Researcher: Which surface does the nanobody cover on this target, the cullin neddylation domain-containing protein from Anisakis simplex?

Modeller: It covers two helical stretches and an adjoining loop, where aromatic and aliphatic side chains lie among charged ones. The structures here are models, so every effect on binding is a prediction and none is a measurement.

Researcher: The target sequence is MQNGKEQNRGRINLIGRLQLSTEPSHQAEHDDIIALRVFRIQEAIVKVMKVRKKCQSAQLQTELIELLKHMFQPSRKLIKEQIEWLIENRFIARDPSDFNTFLYVS

The starting nanobody is QVQLQESGGGLVQAGSSLRLACAATGSISGIISMGWYRQAPGKQRGMVAIILYFGITSYADSVKGRFTISRDNAKNTVYLQMNSLKPEDTATYYCHASALNTPDDDDPYYQYWGQGTQVTVSS

Computed backbone of the complex, before any changes:
């Protein structure tokens, strides 16, 4: 909980300082927020899976929502999209014996 | 749009090291991952290493322990430190980035590729 007054600057400042407020600047701030949420969801998925090694889809969803709720309300659709992306890119895998179970890829 | 500029390739002897760099410019706020792929003549392009924004990495088995990917988020640059190079590492190395798409596209991600840099490892 750093600098509540500077929250927008700190949260959006992924590649530099906050931009001036204009119509393009508002779109850039929105895109930065979406990107940060994706980064946090990916980080959380990998961290949970690294600890658990094996985790059912429903359990993973519940744990991610709990872990992330202090920052934002993650959507189930966005979580599912990041899980699929991480599988495609070999960070995690589906259990061959149960497609609703994920495995950590070390 | 995102542009990727690679550097650092070359011809080296087996056992040597090289460091590749790839700088990303343009609409870079949406980049969720960067990485390196390689393609040798007669082979399919294959993943070498991927790094996520917060530093989580994945490597191909053939390079694990020898190659290290890192990312400088302030410069939007990724590096591939390649140690203990072998002749079988000879390939064109491509920088790759995945970025979030605009809301009105069917594909949730754009893929961006560099032009490639040649790495040749002689015995």

Numbering runs sequentially along each chain, with no antibody scheme. Each candidate is compared with its parent, the best design so far. What does L52F do in the binder's CDR2?

Modeller: L52 rests against the target's Q42, W85 and F91. The candidate scores far below the parent and has no reliable pose. A rigid ring may be too bulky for the space between those side chains.

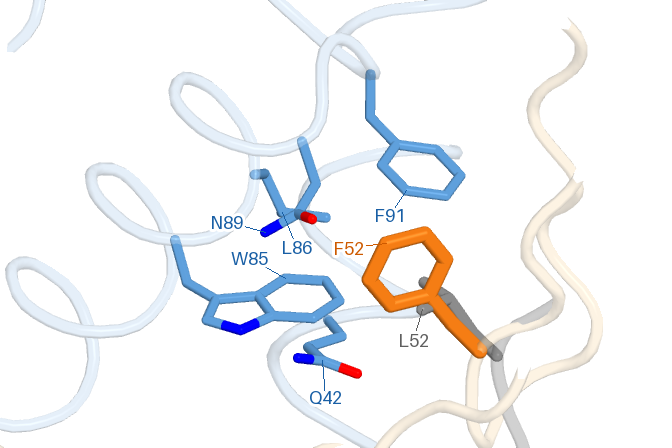
L52F overlaid on the parent's pose near Q42, W85 and F91, with the old side chain gray, the new one orange and target residues blue. Throughout, dashed lines are the polar contacts of just the one model drawn; only those that persist from model to model count as bonds in the text.

Researcher: And Y53R, next door?

Modeller: The binder's Y53 lies against the target's F39. With arginine, the candidate scores well below the parent, and its placement is uncertain. A flexible, charged chain probably makes a poor substitute for ring-to-ring packing.

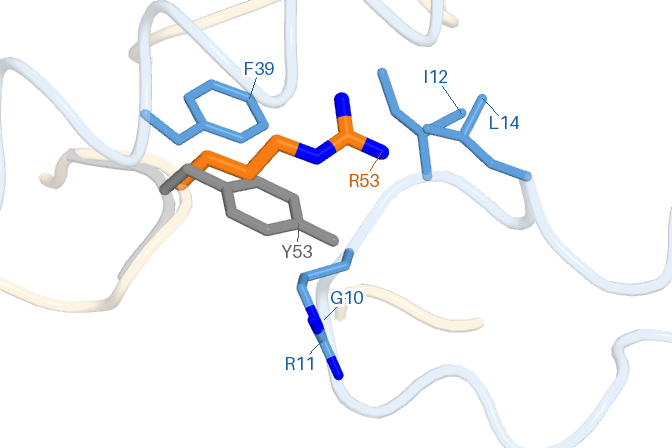
Y53R with target residues R11, I12, L14 and F39.

Researcher: What about S58G, also in CDR2?

Modeller: S58 touches F91 in the target's loop. This one scores far below, with no dependable binding mode. Glycine removes the side chain and frees the backbone, and either could weaken that contact.

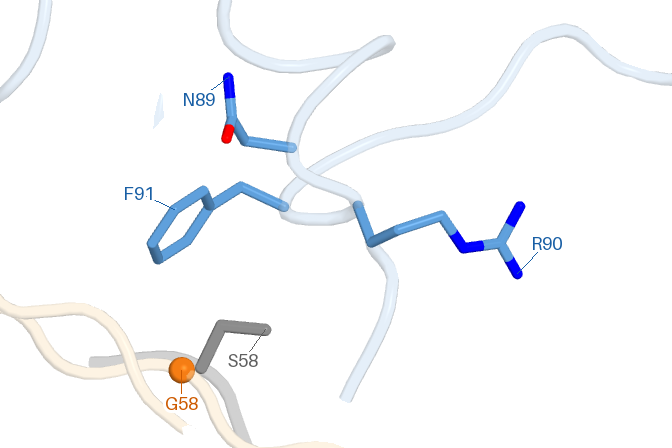
S58G with target residues N89, R90 and F91.

Researcher: How does S33I fare in CDR1?

Modeller: S33 sits against the target's W85. Isoleucine scores below the parent by a wide margin, and no clear pose emerges. Tryptophan often welcomes hydrophobic neighbours, but there may be room here only for a small one.

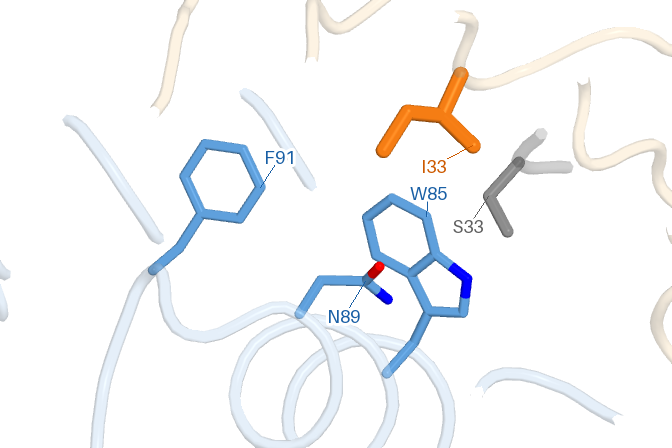
S33I with target residues W85, N89 and F91.

Researcher: What happens with G30L in the same loop?

Modeller: G30 only grazes the target's A35. The candidate scores about level with the parent, so the change is not kept. The pose shifts and leucine meets the target's D31, an acidic residue that presumably offers it little hydrophobic surface.

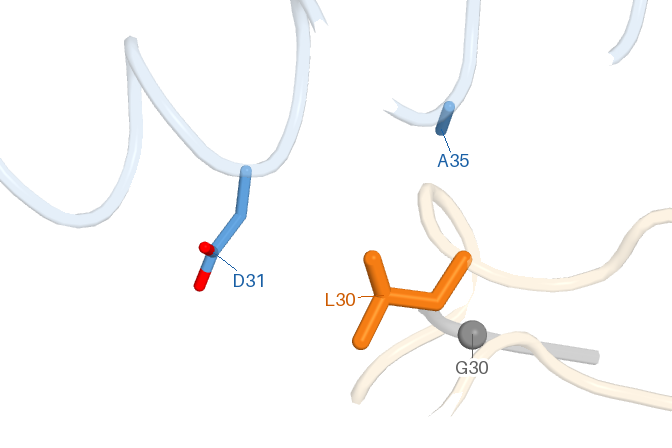
G30L with target residues D31 and A35.

Researcher: Back in CDR2, what about T57W?

Modeller: T57 just brushes the target's F91. Tryptophan scores below the parent and leaves the pose in doubt. Being near an aromatic residue does not guarantee stacking, and the large ring may have nowhere to settle.

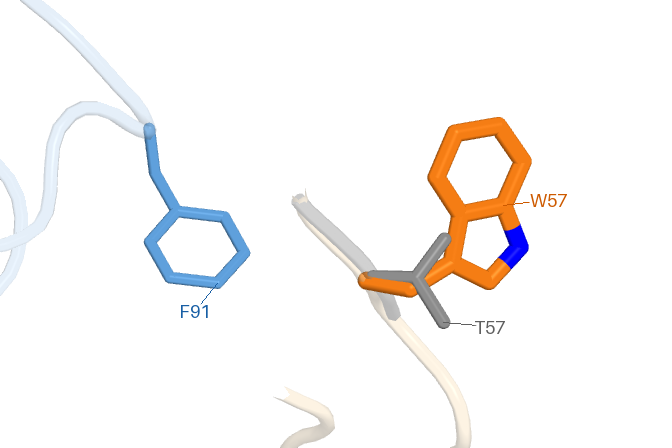
T57W overlaid on the parent's pose near target residue F91.

Researcher: And Y53L?

Modeller: This replaces the tyrosine on the target's F39 with an aliphatic side chain. It scores far below the parent, without a trustworthy pose. Hydrophobicity alone seems insufficient, which suggests that tyrosine's shape or hydroxyl matters.

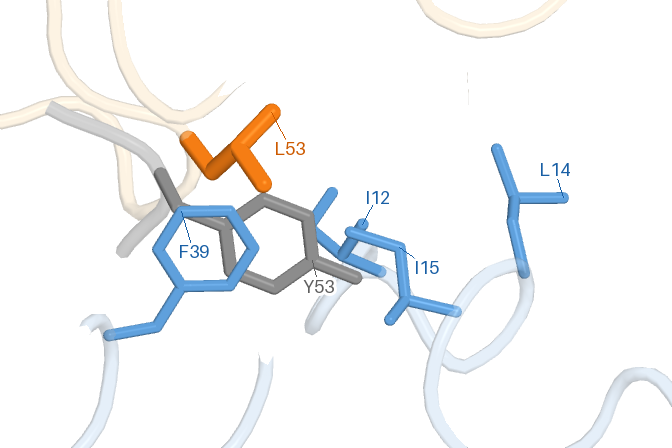
Y53L with target residues I12, L14, I15 and F39.

Researcher: What does S58I do?

Modeller: It replaces the serine touching the target's F91, and the candidate scores a long way below the parent. No convincing pose is found. Isoleucine branches close to the backbone and cannot hydrogen-bond through its side chain, which may suit this spot poorly.

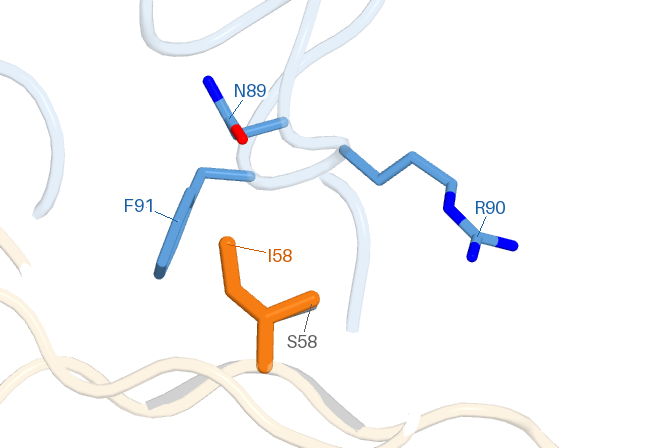
S58I overlaid on the parent's pose near target residues N89, R90 and F91.

Researcher: In CDR3, what about Y109D?

Modeller: Y109 hydrogen-bonds to the target's Q82 and leans on W85. Aspartate scores far below, and the binder's position becomes uncertain. It is probably too short to do both jobs, and its charge may be unwelcome near the target's E81.

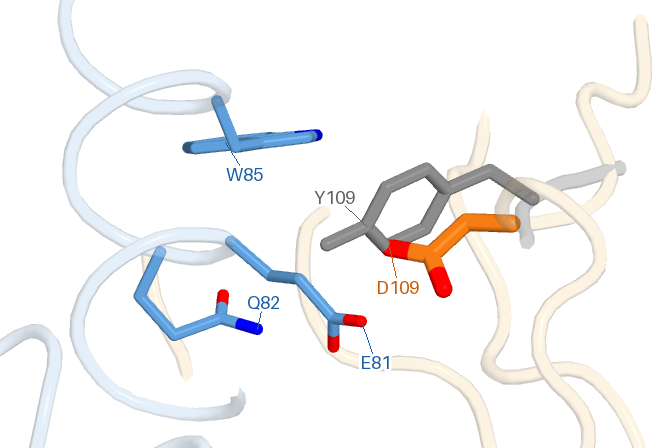
Y109D with target residues E81, Q82 and W85.

Researcher: How about L52M?

Modeller: The leucine in question contacts the target's Q42, W85 and F91. Methionine scores below the parent, though less severely than phenylalanine, and also lacks a reliable pose. Its flexibility may ease crowding without reproducing leucine's compact fit.

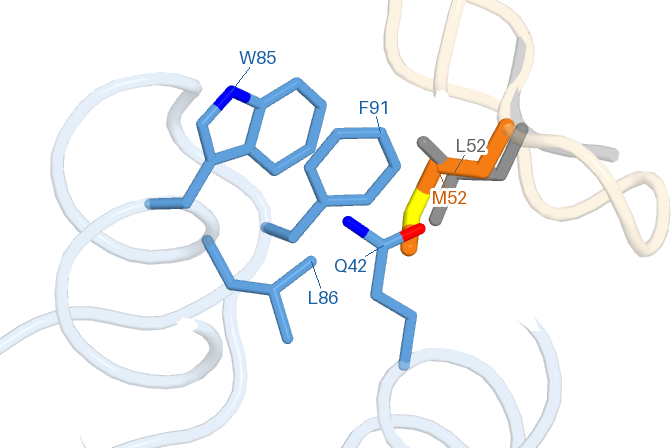
L52M overlaid on the parent's pose near target residues Q42, W85, L86 and F91.

Researcher: And Y53G?

Modeller: That removes the ring lying on the target's F39. The result scores far below the parent, with no settled pose. Lost packing and a looser CDR2 backbone are both plausible causes.

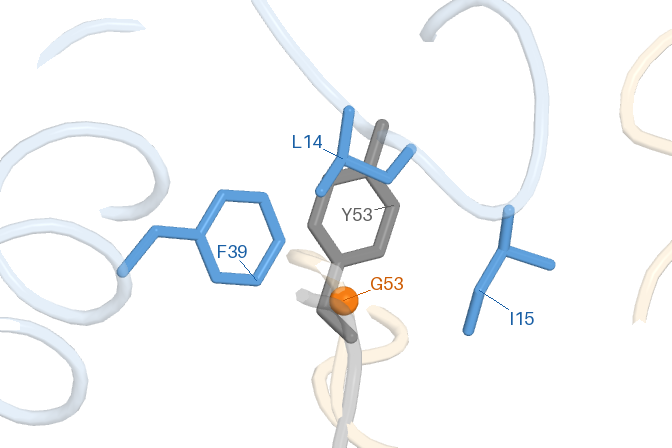
Y53G with target residues L14, I15 and F39.

Researcher: What does P103G do in CDR3?

Modeller: P103 has no consistent contact with the target. The candidate scores above the parent and takes its place. Glycine makes no lasting contact either, but the pose shifts and the binder's T102 gains a hydrogen bond to the target's D31. Removing proline's constraint may let the loop settle more favorably.

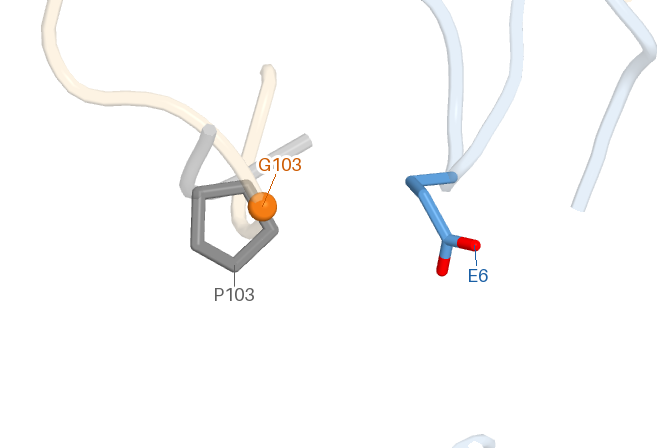
P103G near target residue E6, with the old binder overlaid on the new pose.

Researcher: With G103 in place, what about Y112Q?

Modeller: The binder's Y112, in CDR3, makes no regular contact with the target. Glutamine scores below the new parent. It makes none either, so the contacts do not explain the drop.

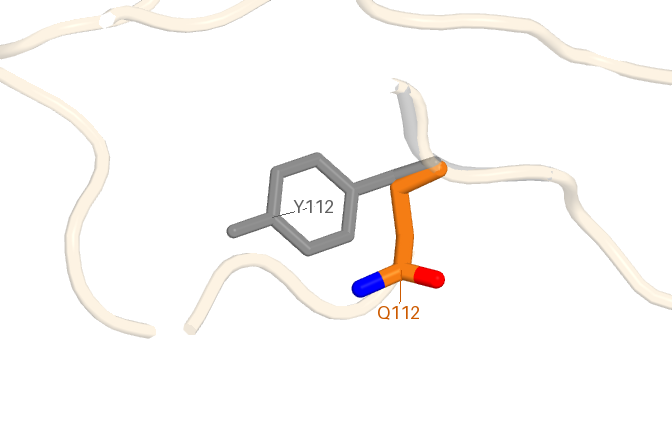
Y112Q with the old binder overlaid on the new pose and no target residue close enough to draw.

Researcher: And S27T in CDR1?

Modeller: S27 has no persistent partner on the target. The candidate scores roughly the same as the parent, which stays. Although the pose moves, threonine finds no partner either, so its extra methyl seems to matter little.

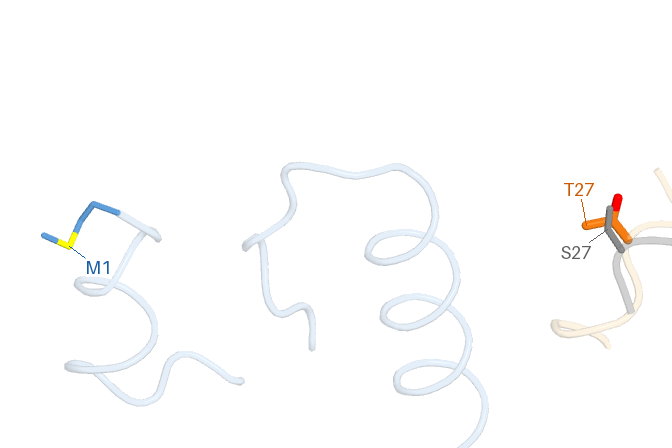
S27T with target residue M1.

Researcher: What happens with S58N?

Modeller: The serine again starts out against the target's F91. Asparagine scores above the parent and is carried forward. It keeps that contact and hydrogen-bonds to the backbone of the target's N89 and R90. Its amide can grip the loop as neither glycine nor isoleucine could, a likely reason for the gain. The pose also shifts, so other contacts may contribute: the binder's D105 forms a salt bridge with the target's K77, and Y109 bonds to the backbone of the target's E81.

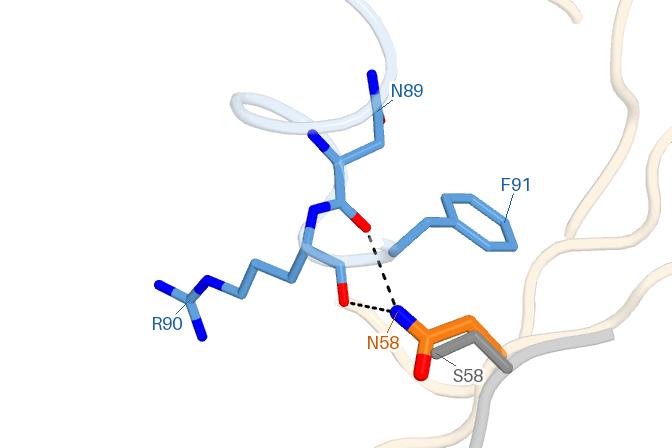
S58N with target residues N89, R90 and F91.

Researcher: What about T102V and Y110L together in CDR3?

Modeller: T102 hydrogen-bonds to the target's D31 and touches I34, while Y110 has no stable target contact. The pair scores above the parent, and both changes are kept. V102 gives up the hydrogen bond but nestles against D31 and I34, and L110 has no stable contact. Valine is threonine's nonpolar look-alike and may suit I34, but neither change appears alone, so the credit cannot be assigned.

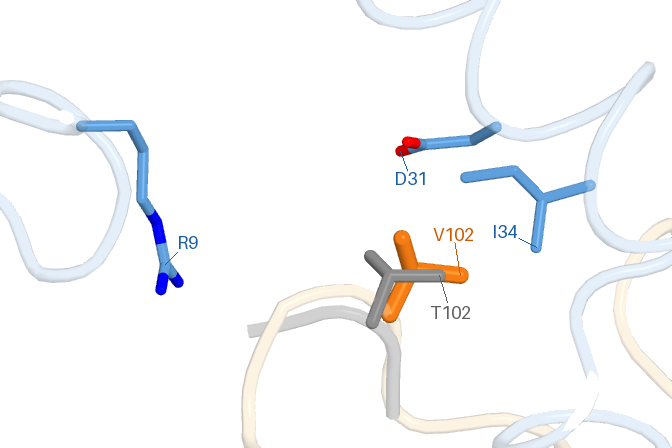
T102V with target residues R9, D31 and I34.

Researcher: How does Y53H fare?

Modeller: Y53 still rests on the target's F39. Histidine scores far below the parent. It keeps that contact, but its neighbours rearrange: the binder's F54 leaves the target's F39 and R40 for Q42 and V46, and the binder's I56 loses the target's E43. Together with the other replacements, this suggests that tyrosine helps position CDR2 in a way a smaller, more polar ring cannot.

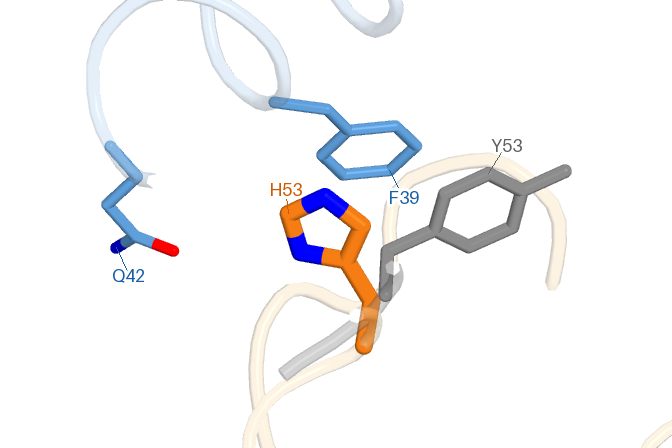
Y53H with target residues F39 and Q42.

Researcher: And I32A in CDR1?

Modeller: The binder's I32 contacts the target's F39 and W85. With alanine, the candidate scores above the parent and replaces it. A32 still touches both rings. The binder's Y53, I56 and Y109 gain contacts with the target's L36, K47 and Q42 respectively, the last a hydrogen bond. Meanwhile, S29 loses its hydrogen bond to the target's D32, and N58 its bond to the N89 backbone. The smaller side chain may let the surrounding loops sit closer.

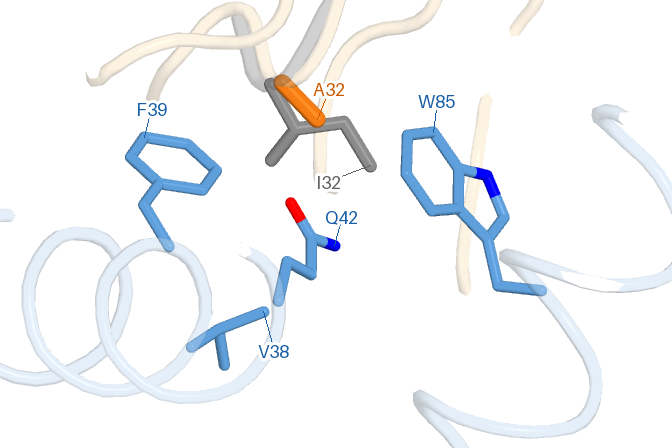
I32A with target residues V38, F39, Q42 and W85.

Researcher: Which design is best overall?

Modeller: The one carrying I32A, S58N, T102V, P103G and Y110L. It scores far above the starting design, and its interface is predicted with confidence.

Its sequence is QVQLQESGGGLVQAGSSLRLACAATGSISGIASMGWYRQAPGKQRGMVAIILYFGITNYADSVKGRFTISRDNAKNTVYLQMNSLKPEDTATYYCHASALNVGDDDDPYLQYWGQGTQVTVSS

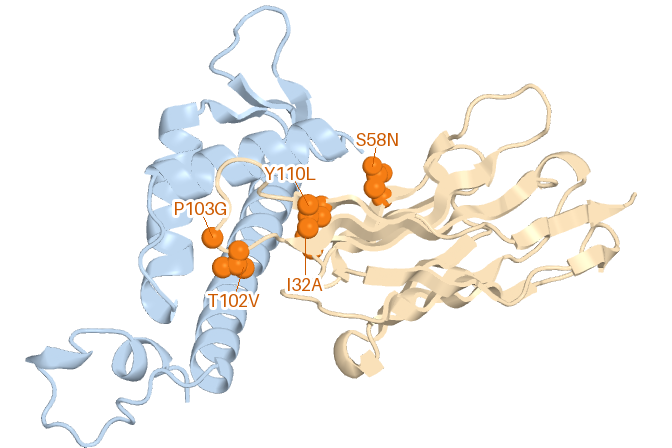
The final complex, with the target pale blue, the binder pale orange and side chains that differ from the start as orange spheres.

Researcher: So what does this target want from a binder?

Modeller: The predictions favor close-fitting packing around the target's F39, W85 and F91. On the binder, that means leucine at 52 against W85 and F91, tyrosine at 53 against L36 and F39, and small residues at 32 and 33 beside W85. The binder's I50, F54, I56 and L100 extend this hydrophobic surface, though no candidate tests them.

Around that core, the models favor polar groups with the right reach. Asparagine at 58 bonds to the backbone of the target's R90, and tyrosine at 109 bonds to its Q42 and Q82 while lying on W85. The framework's K64 also bonds to the backbone of the target's S106, an untested contact. In CDR3, glycine is preferred to proline at 103, and V102, beside the target's D31 and I34, is supported only together with L110.

The predictions argue against replacing L52, Y53 or Y109, adding bulk at 33 or 57, and putting glycine or isoleucine at 58. They also favor tyrosine over glutamine at 112, even though it has no lasting contact with the target.